The target is the ATPase component of an ABC-type multidrug transport system from Cytophagales.

Target sequence: MEIRLEHLSKRYSNKEWIFKDLSYTFETGERIAIIGNNGSGKSTLLRTIGGMSLPSSGHVHYLDKDTSIHEDELIRHITFASPYLELIEDFTLMEMLSFHFKFKLIRKQISHKELIRLMYFEGHENKLIKNFSSGMKQRLKLALAFHTEASVVLLDEPGSNLDQTGFNWYLQQLDALPSQTITIIASNQKEEYQSCNRIIDLSVPLGK

Starting nanobody, numbered sequentially along the chain: EVQLVESGGGLVQAGGSLRLSCVASGINIASLLLAWYRQPPGNERDWVATILGKITGYADSVKGRFTVSRDNAKNTLYLQMNSLEPEDTATYYCWDGYHNIWGQGTLVTVSS

Computed backbone of the complex, before any changes:
């Protein structure tokens, strides 16, 4: 799996460019951080890489062993955890898992019961998600991203709303991802991305 | 930036059919998690159908009667509703699960 950015630029209306003329290649097994000040366009770049937002100009290419991935198959390769991947808060935990895994494959074919245990949610199977704390909601979003079968994992501010126990859990789950996984983390908190080996800093042009 | 606009609602007799449309702007729907929800009068919003890539899913109450589809060239999500019953009366909303954006809704009334 490879993702190539070719002269990628994005702005909304006549406003300043969020990012301009970005060329970059994400290769199998890489862990990359996107950093920059709040409002610098980290989430926008992450969504554009994920194929959820259109660039203003330039291209994003998705390759599997030098073969282009068809647009409708892209969703089988990419999973995304962000503030905008909203949980269906009127669902119970079990309903949300059943819903999500109707569309996606669970990684390593573990059971829903085992996934609940990994999230520390035993006993909450019938609890409405709207009654979850912000930390529980964040942990659920991350668990869905980490345990969905995918070649690419996109994380937007993954440590947000987590206490120390939840943050340590996040780090353990991140480290357990397969070595071939491309992982892209949009963050301003170094502890969230300390395992990343490359950085894209949106406060400077790429490649400097 | 992303907007969803539903249309096609109206009054229909029980047993009839109706096709809802949801036009998206500012985004390419081909890779989105898209769904239809409905809110019956005086009730909570209920999940109806979802499409993600080529994979679809339906609530038990609508299976075999409703079909979700999309036209990527028109950037439009559809809900074909057949064999309508009075309990299908609701405001129908389309939803983009990646941006958490809802349309304004279109009212469907099924008379007995």
């Amino acid at each position: 799996m490879e993702i190539r950015l070719e002269h990628l630029s994005k702005r909304y209306s006549n406003k300043e460019w969020i990012f301009k003329d970005l060329s970059y290649t994400f290769e199998t097994g890489e862990r990359i951080a996107i950093i920059g000040n709040n409002g610098s366009g980290k989430s926008t770049l992450l969504r554009t890489i994920g194929g959820m937002s259109l660039p203003s100009s330039g291209h994003v290419h998705y390759l599997d062993k030098d073969t282009s991935i068809h647009e409708d198959e892209l969703i089988r390769h990419i999973t995304f955890a962000s503030p905008y991947l909203e949980l269906i808060e009127d669902f119970t935990l079990m309903e949300m898992l059943s819903f999500h895994f109707k569309f996606k494959l669970i990684r390593k074919q573990i059971s829903h019961k085992e996934l609940i245990r990994l999230m520390y949610f035993e006993g909450h199977e019938n609890k409405l998600i709207k009654n979850f704390s912000s930390g529980m909601k964040q942990r659920l979003k991350l668990a869905l991203a980490f345990h969905t079968e995918a070649s690419v994992v996109l994380l937007d501010e993954p440590g947000s709303n987590l206490d120390q126990t939840g943050f340590n859990w996040y780090l353990q789950q991140l480290d357990a991802l397969p070595s071939q996984t491309i992982t892209i983390i949009a963050s301003n908190q170094k502890e969230e991305y300390q395992s990343c080996n490359r950085i894209i800093d949106l406060s400077v042009p790429l490649g400097k | 930036e992303v907007q969803l606009v539903e249309s096609g609602g109206g009054l229909v007799q029980a047993g009839g059919s109706l096709r809802l449309s949801c036009v998206a702007s500012g985004i390419n729907i081909a890779s989105l998690l898209l769904a239809w929800y409905r809110q019956p009068p005086g009730n909570e919003r209920d999940w109806v159908a979802t499409i993600l890539g080529k994979i679809t899913g339906y609530a038990d109450s609508v299976k075999g009667r409703f079909t979700v589809s999309r036209d990527n060239a028109k950037n439009t999500l559809y809900l074909q509703m057949n064999s309508l019953e009075p309990e299908d009366t609701a405001t129908y909303y389309c939803w983009d699960g990646y941006h958490n954006i809802w349309g304004q809704g279109t009212l469907v009334t099924v008379s007995s």

All the structures and binding outcomes here come from computational prediction, and none has been measured.

If the binder takes on A30L, its engagement with the target will likely be preserved. Ala30 in CDR1 rests against the target's helical Glu71, and leucine reaches Asp72 as well. Elsewhere, the binder's Ser31 loses its hydrogen bond to the backbone of target Gly51. Two acidic residues probably offer a greasy side chain little reward, and the starting design remains the parent, the one the next round builds on.

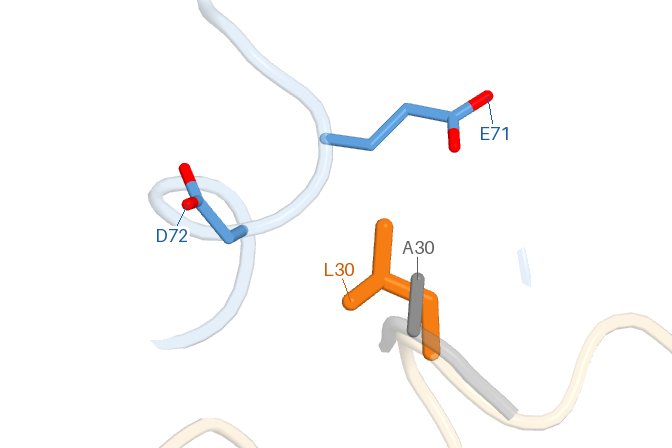
A30L beside target Glu71 and Asp72, with the old side chain in gray, the new one in orange and target residues in blue. These views use one predicted model apiece and draw its polar contacts as dashes; some don't hold up in repeat predictions, and the text doesn't count them.

The K54T variant is predicted to bind as tightly as the parent. Lys54 in CDR2 only grazes the target's Asp72, and threonine makes no lasting contact. The opposite charges were apparently contributing little, and the mutation is set aside.

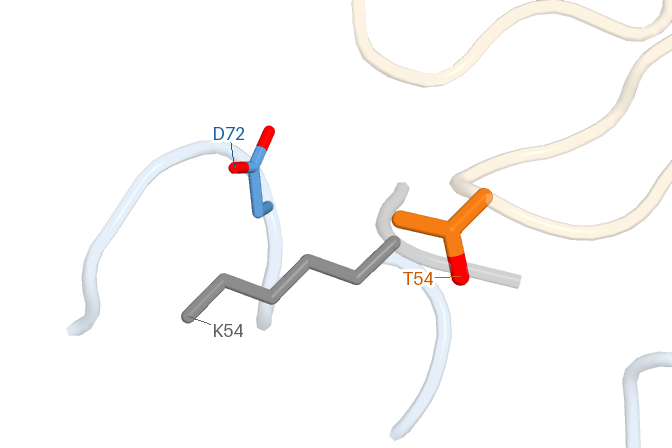
K54T with target Asp72.

The A30Y+G53L variant is expected to show binding on par with the parent. Tyr30 extends from the target's Glu71 to Asp72, while Leu53 in CDR2 settles against Asp72 and Ile75, which glycine only brushed. The binder's Asn28, meanwhile, loses its hydrogen bond to Glu71. Covering more of this helical patch brings no net predicted gain, so neither mutation is kept.

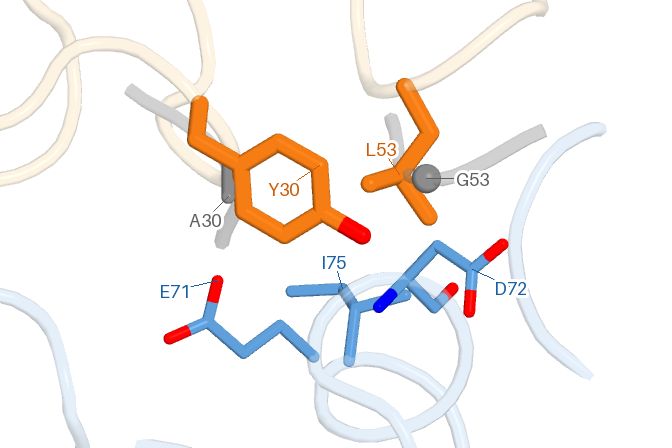
A30Y+G53L with target Glu71, Asp72 and Ile75.

With N28L, the complex is likely far tighter than with the parent. Asn28 in CDR1 lies against the target's Leu54 and hydrogen-bonds to Glu71. Leucine gives up that bond but still touches both residues, and its backbone now hydrogen-bonds to the backbone of target Met52.

The effects spread. The binder's Leu33 meets target Ile88, its Trp47 meets Asp90 and its Leu52 meets Phe99, although Ser31 loses its bond to Gly51. This suggests that the gain comes from a better seating of the loop and the surface around it. N28L joins the parent.

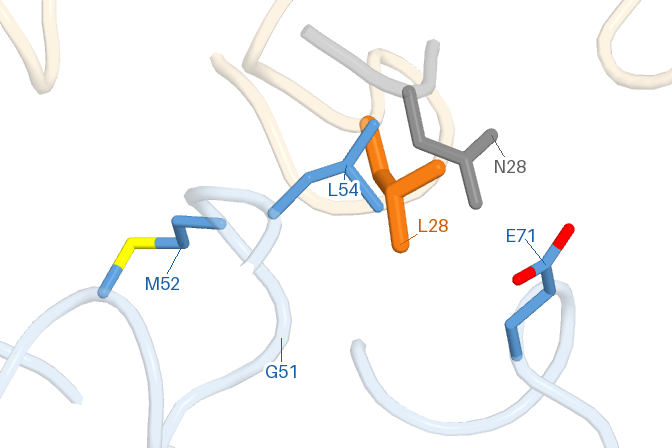
N28L with target Gly51, Met52, Leu54 and Glu71.

Swapped into the new parent, G26W is predicted to impair binding severely. Gly26 in CDR1 makes a backbone-to-backbone hydrogen bond with the target's Leu54, whereas tryptophan finds no stable contact. The binder also loses the contacts of Leu28 with target Leu54, Leu33 with Ile88 and Leu52 with Phe99, gaining only a hydrogen bond from its Asn100 to Glu86. Breaking the backbone pairing plausibly unseats the loop, and Gly26 stays.

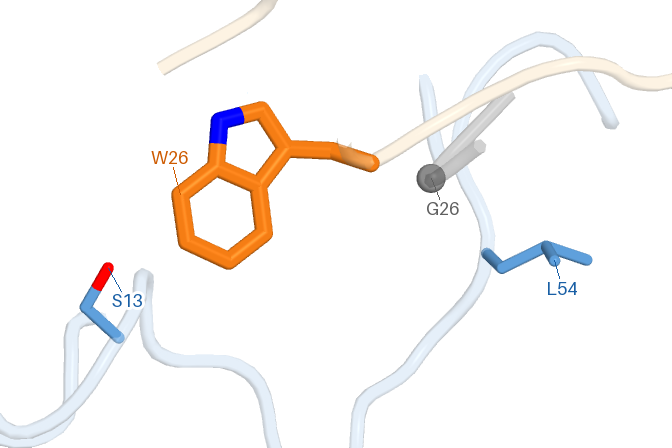
G26W with target Ser13 and Leu54.

If the binder takes on L28Y, its predicted engagement with the target holds steady. Like leucine, tyrosine touches the target's Leu54 and Glu71 and keeps the backbone bond to Met52. The position seems to have room for a ring but no particular use for one, so Leu28 remains.

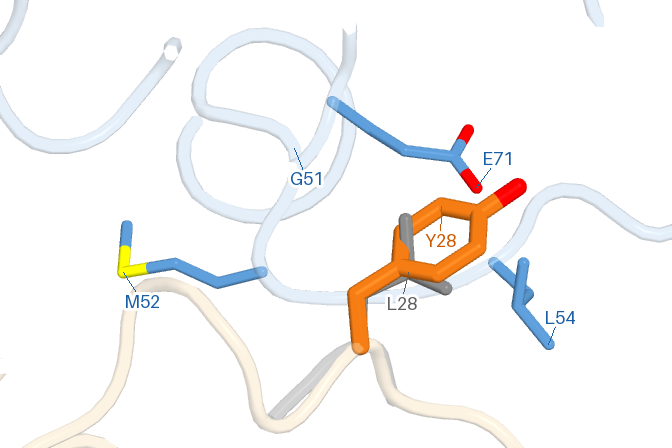
L28Y with target Gly51, Met52, Leu54 and Glu71.

The I51V variant is computed to bind about as tightly as the parent. Ile51 in CDR2 makes only glancing contact with the target's Phe99, and the shorter valine drops even that. Little seems to depend on this touch, and the parent is unchanged.

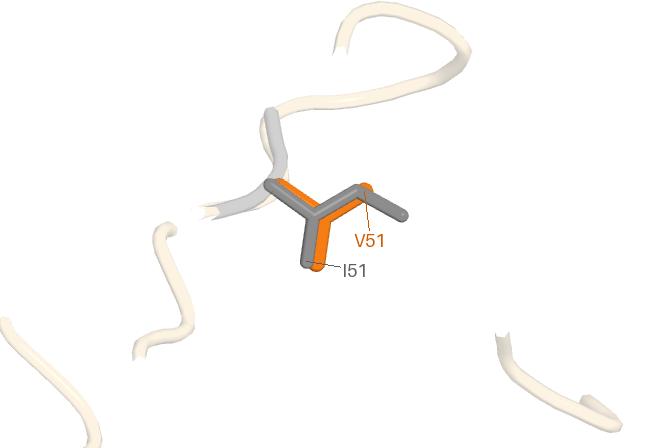
I51V, with no target residue close enough to be drawn.

The I55V+G57K variant is predicted to show stronger binding than the parent. Both positions are in CDR2. Valine keeps isoleucine's contacts with the target's helical Phe99, Lys102 and Phe103. Where Gly57 merely skimmed Phe99, lysine lies along Phe91, Glu95 and Phe99, and the binder's Leu33 now reaches Phe99 too.

Lysine suits such a spot, with a hydrocarbon stem for the aromatic rings and a positive tip for the acidic neighbor. The new contacts point toward it, but neither mutation is tried alone, so the credit belongs to the pair. Both are carried forward.

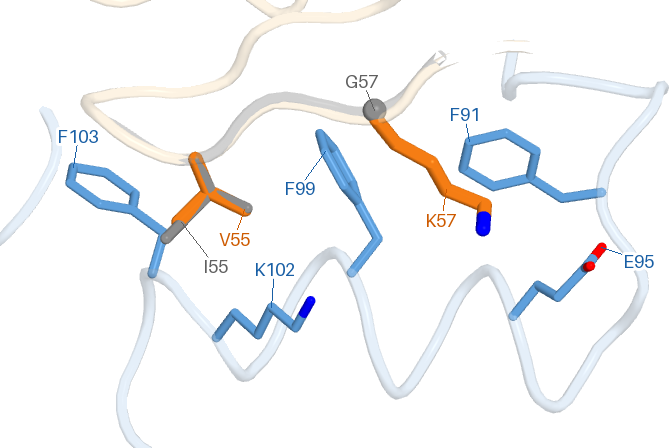
I55V+G57K with target Phe91, Glu95, Phe99, Lys102 and Phe103.

The complex bearing L32S+G53P is likely far looser than with the parent. Leu32 in CDR1 sits against the target's Met52, while the small, polar serine leaves it and only brushes Ile75. Pro53 leans on target Phe103, which glycine just grazed along with Ile75. The binder's His99 gains a hydrogen bond to the Met52 backbone, but Leu28 loses its own, and Leu33 comes away from Ile88 and Phe99.

The lost hydrophobic contact could be responsible, as could proline's constraint on the CDR2 backbone. This round cannot separate them, and both are discarded.

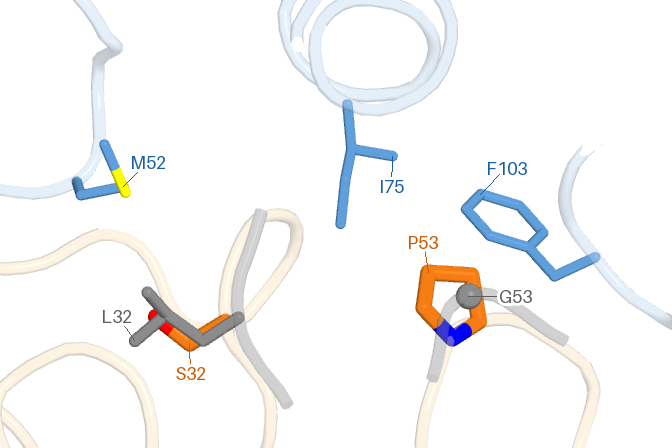
L32S+G53P with target Met52, Ile75 and Phe103.

Introducing G26F+L28Q does not appreciably alter predicted binding. Phe26 retains glycine's backbone bond to the target's Leu54. Gln28 retains leucine's backbone bond to Met52 and its contact with Leu54, and also touches Glu71. Neither is adopted, but the pair refines earlier lessons. Bulk alone probably does not explain the tryptophan result at 26, since a phenyl ring fits here with the backbone pairing intact, and position 28 need not be hydrophobic, at least alongside Phe26.

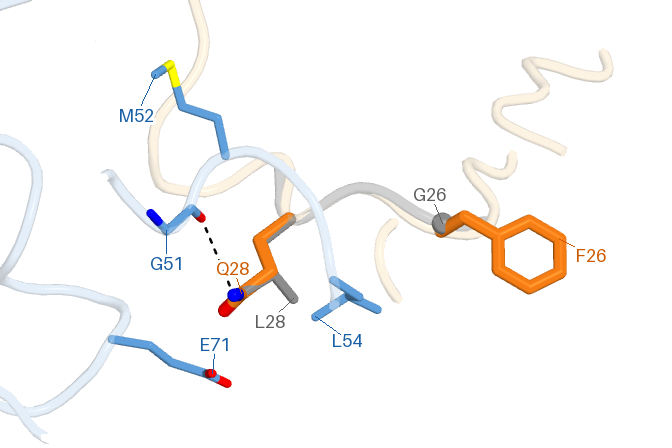
G26F+L28Q with target Gly51, Met52, Leu54 and Glu71.

If the binder takes on A30S, its hold on the target will likely be unchanged. In the current parent, Ala30 sits at the fringe of the target's Glu71, Asp72 and Ile75, and serine does the same. The added hydroxyl finds no hydrogen-bond partner there, and alanine stays.

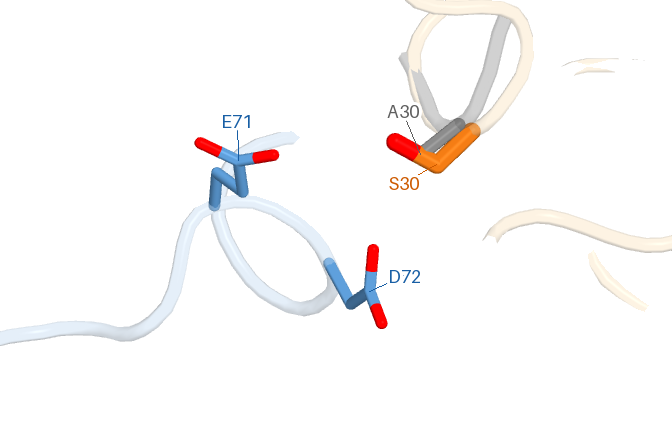
A30S with target Glu71 and Asp72.

The G97N variant is expected to bind as tightly as the parent. Gly97 in CDR3 pairs backbone to backbone with Glu86, in a target loop. Asparagine keeps that pairing and adds a hydrogen bond to the Glu86 backbone, while the binder's Lys57 forms a salt bridge with target Glu95. The contacts look richer and do not explain the flat outcome. The mutation is not kept.

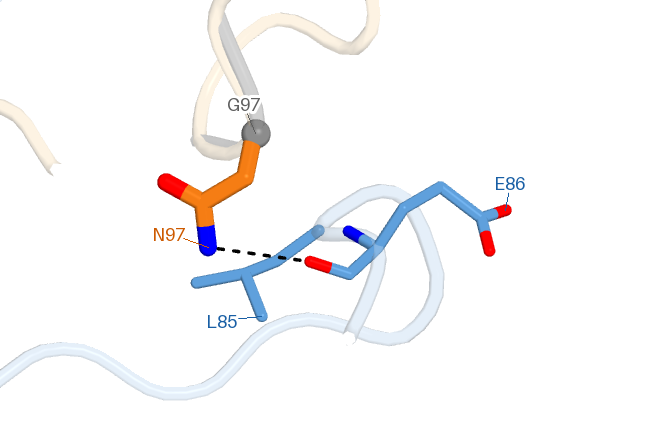
G97N with target Leu85 and Glu86.

The G26A variant will presumably match the parent in predicted binding. Alanine preserves the backbone hydrogen bond to the target's Leu54, as phenylalanine did and tryptophan did not. That supports the idea that this position serves mainly through its backbone. The parent keeps glycine.

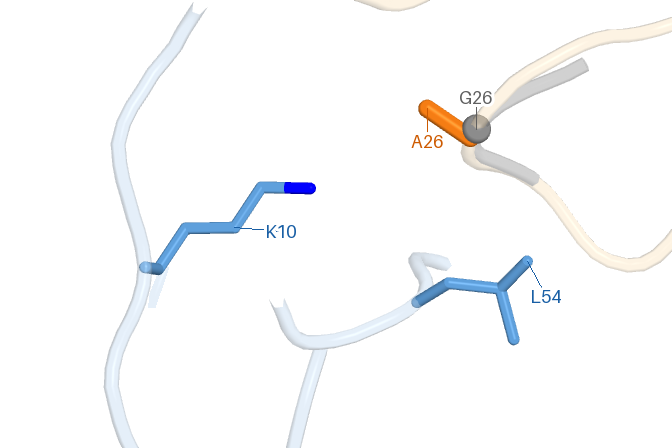
G26A with target Lys10 and Leu54.

With G97N+Y98F, the complex is likely no tighter or looser than with the parent. Asn97 again adds its bond to the target's Glu86 backbone, and the salt bridge from Lys57 to Glu95 reappears. Tyr98 in CDR3 rests on target Met52 and Leu85, and phenylalanine adds Arg47 and Phe80. In exchange, the binder's His99 loses contact with Arg47, and Leu28 loses its backbone bond to Met52.

The hydroxyl at 98 looks dispensable in this setting, and the Leu28 bond is apparently not essential by itself. Neither mutation goes forward.

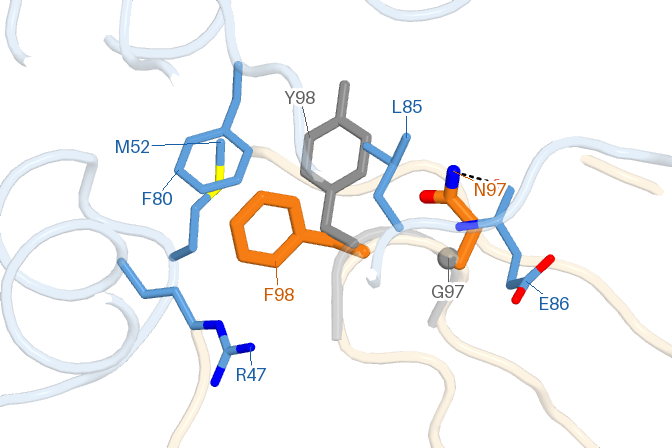
G97N+Y98F with target Arg47, Met52, Phe80, Leu85 and Glu86.

Swapped into the parent, G97S boosts predicted binding. Serine keeps glycine's backbone pairing with the target's Glu86 and adds a side-chain hydrogen bond to that residue's backbone. Asparagine made the same kinds of bond without a gain, so the extra bond cannot be the whole explanation. The compact hydroxyl may fit with less strain than the longer amide, though the contacts do not show this. G97S enters the parent.

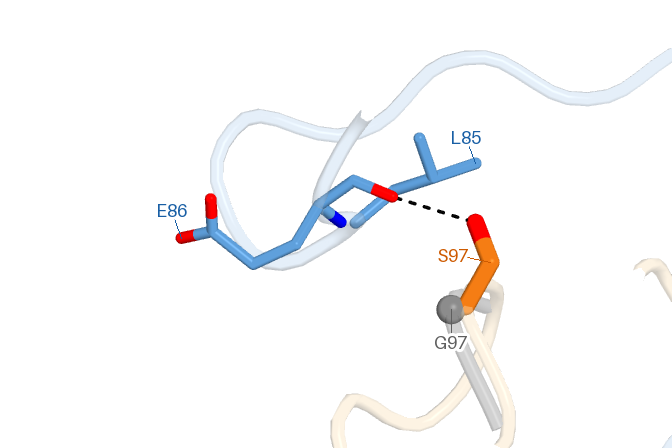
G97S with target Leu85 and Glu86.

If the binder takes on I27D+L52Y, its engagement with the target will likely be impaired. At CDR1 position 27, aspartate and isoleucine alike only skim the target's Met52, Ser53 and Leu54. In CDR2, Leu52 sits against target Phe99 and Phe103, and tyrosine spreads further to Ile75, His100 and Lys104. The backbone of the binder's Tyr98 loses a hydrogen bond to target Arg47.

The larger ring may shift the binder, or a charge in place of Ile27 may unsettle CDR1. Neither is tested alone, and both are dropped.

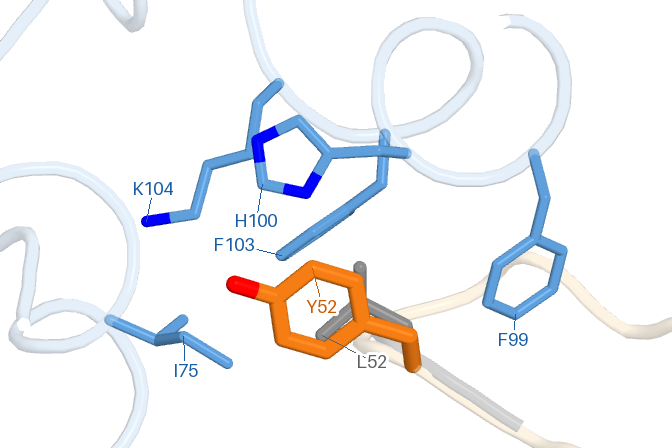
L52Y with target Ile75, Phe99, His100, Phe103 and Lys104.

The I51L variant is predicted to bind on a level with the parent. Leucine grazes the target's Phe99 just as isoleucine does, and the binder's Ser31 regains its bond to the Gly51 backbone without evident benefit. As with valine, a conservative swap here seems to matter little, and Ile51 stays.

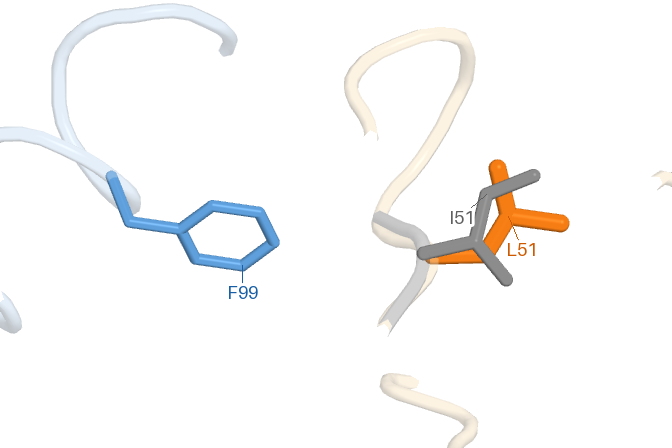
I51L with target Phe99.

The best design overall carries N28L+I55V+G57K+G97S. It is predicted to bind far better than the starting nanobody, with a confidently modelled interface.

Final sequence: EVQLVESGGGLVQAGGSLRLSCVASGILIASLLLAWYRQPPGNERDWVATILGKVTKYADSVKGRFTVSRDNAKNTLYLQMNSLEPEDTATYYCWDSYHNIWGQGTLVTVSS

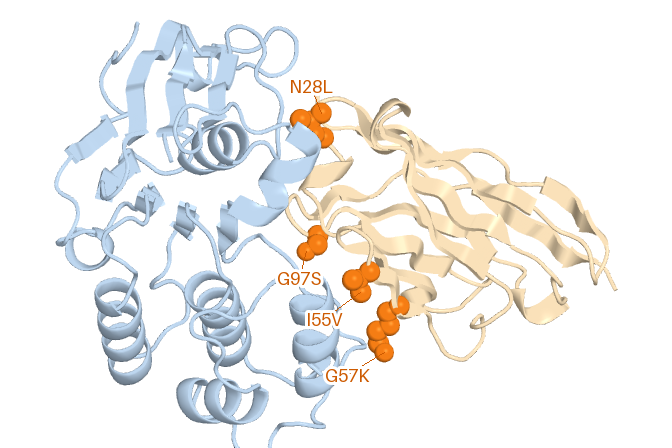
The whole final complex, with the target in pale blue, the binder in pale orange and the side chains that differ from the start as orange spheres.

The predictions favor a binder that combines hydrophobic contact with backbone pairing along the target's loops. The target's Ile88, Phe91, Phe99 and Phe103 form a nonpolar surface, met by the binder's Leu33, Trp47, Thr50, Leu52 and Val55, with Trp95 also against Ile88. The favored CDR2 pairs Val55 with Lys57, whose long side chain lies by the aromatic rings and, in the final model, forms a salt bridge with target Glu95.

In CDR1, the predictions favor a residue at 26 that preserves the backbone bond to target Leu54, as glycine, alanine and phenylalanine can. Position 28 does better with leucine than asparagine, and accepts tyrosine or, alongside Phe26, glutamine. Around target Met52, the final model places the binder's Leu32, an aromatic ring at 98 and His99. At 97, the preference is for a small serine bonded to the backbone of target Glu86.

The changes to avoid are tryptophan at 26 and the pairs L32S+G53P and I27D+L52Y. The swaps tried at 30, 51 and 54 bring no predicted benefit, and neither does extra bulk against the target's acidic Glu71 and Asp72. On this target, touching more residues is an unreliable guide to better predicted binding.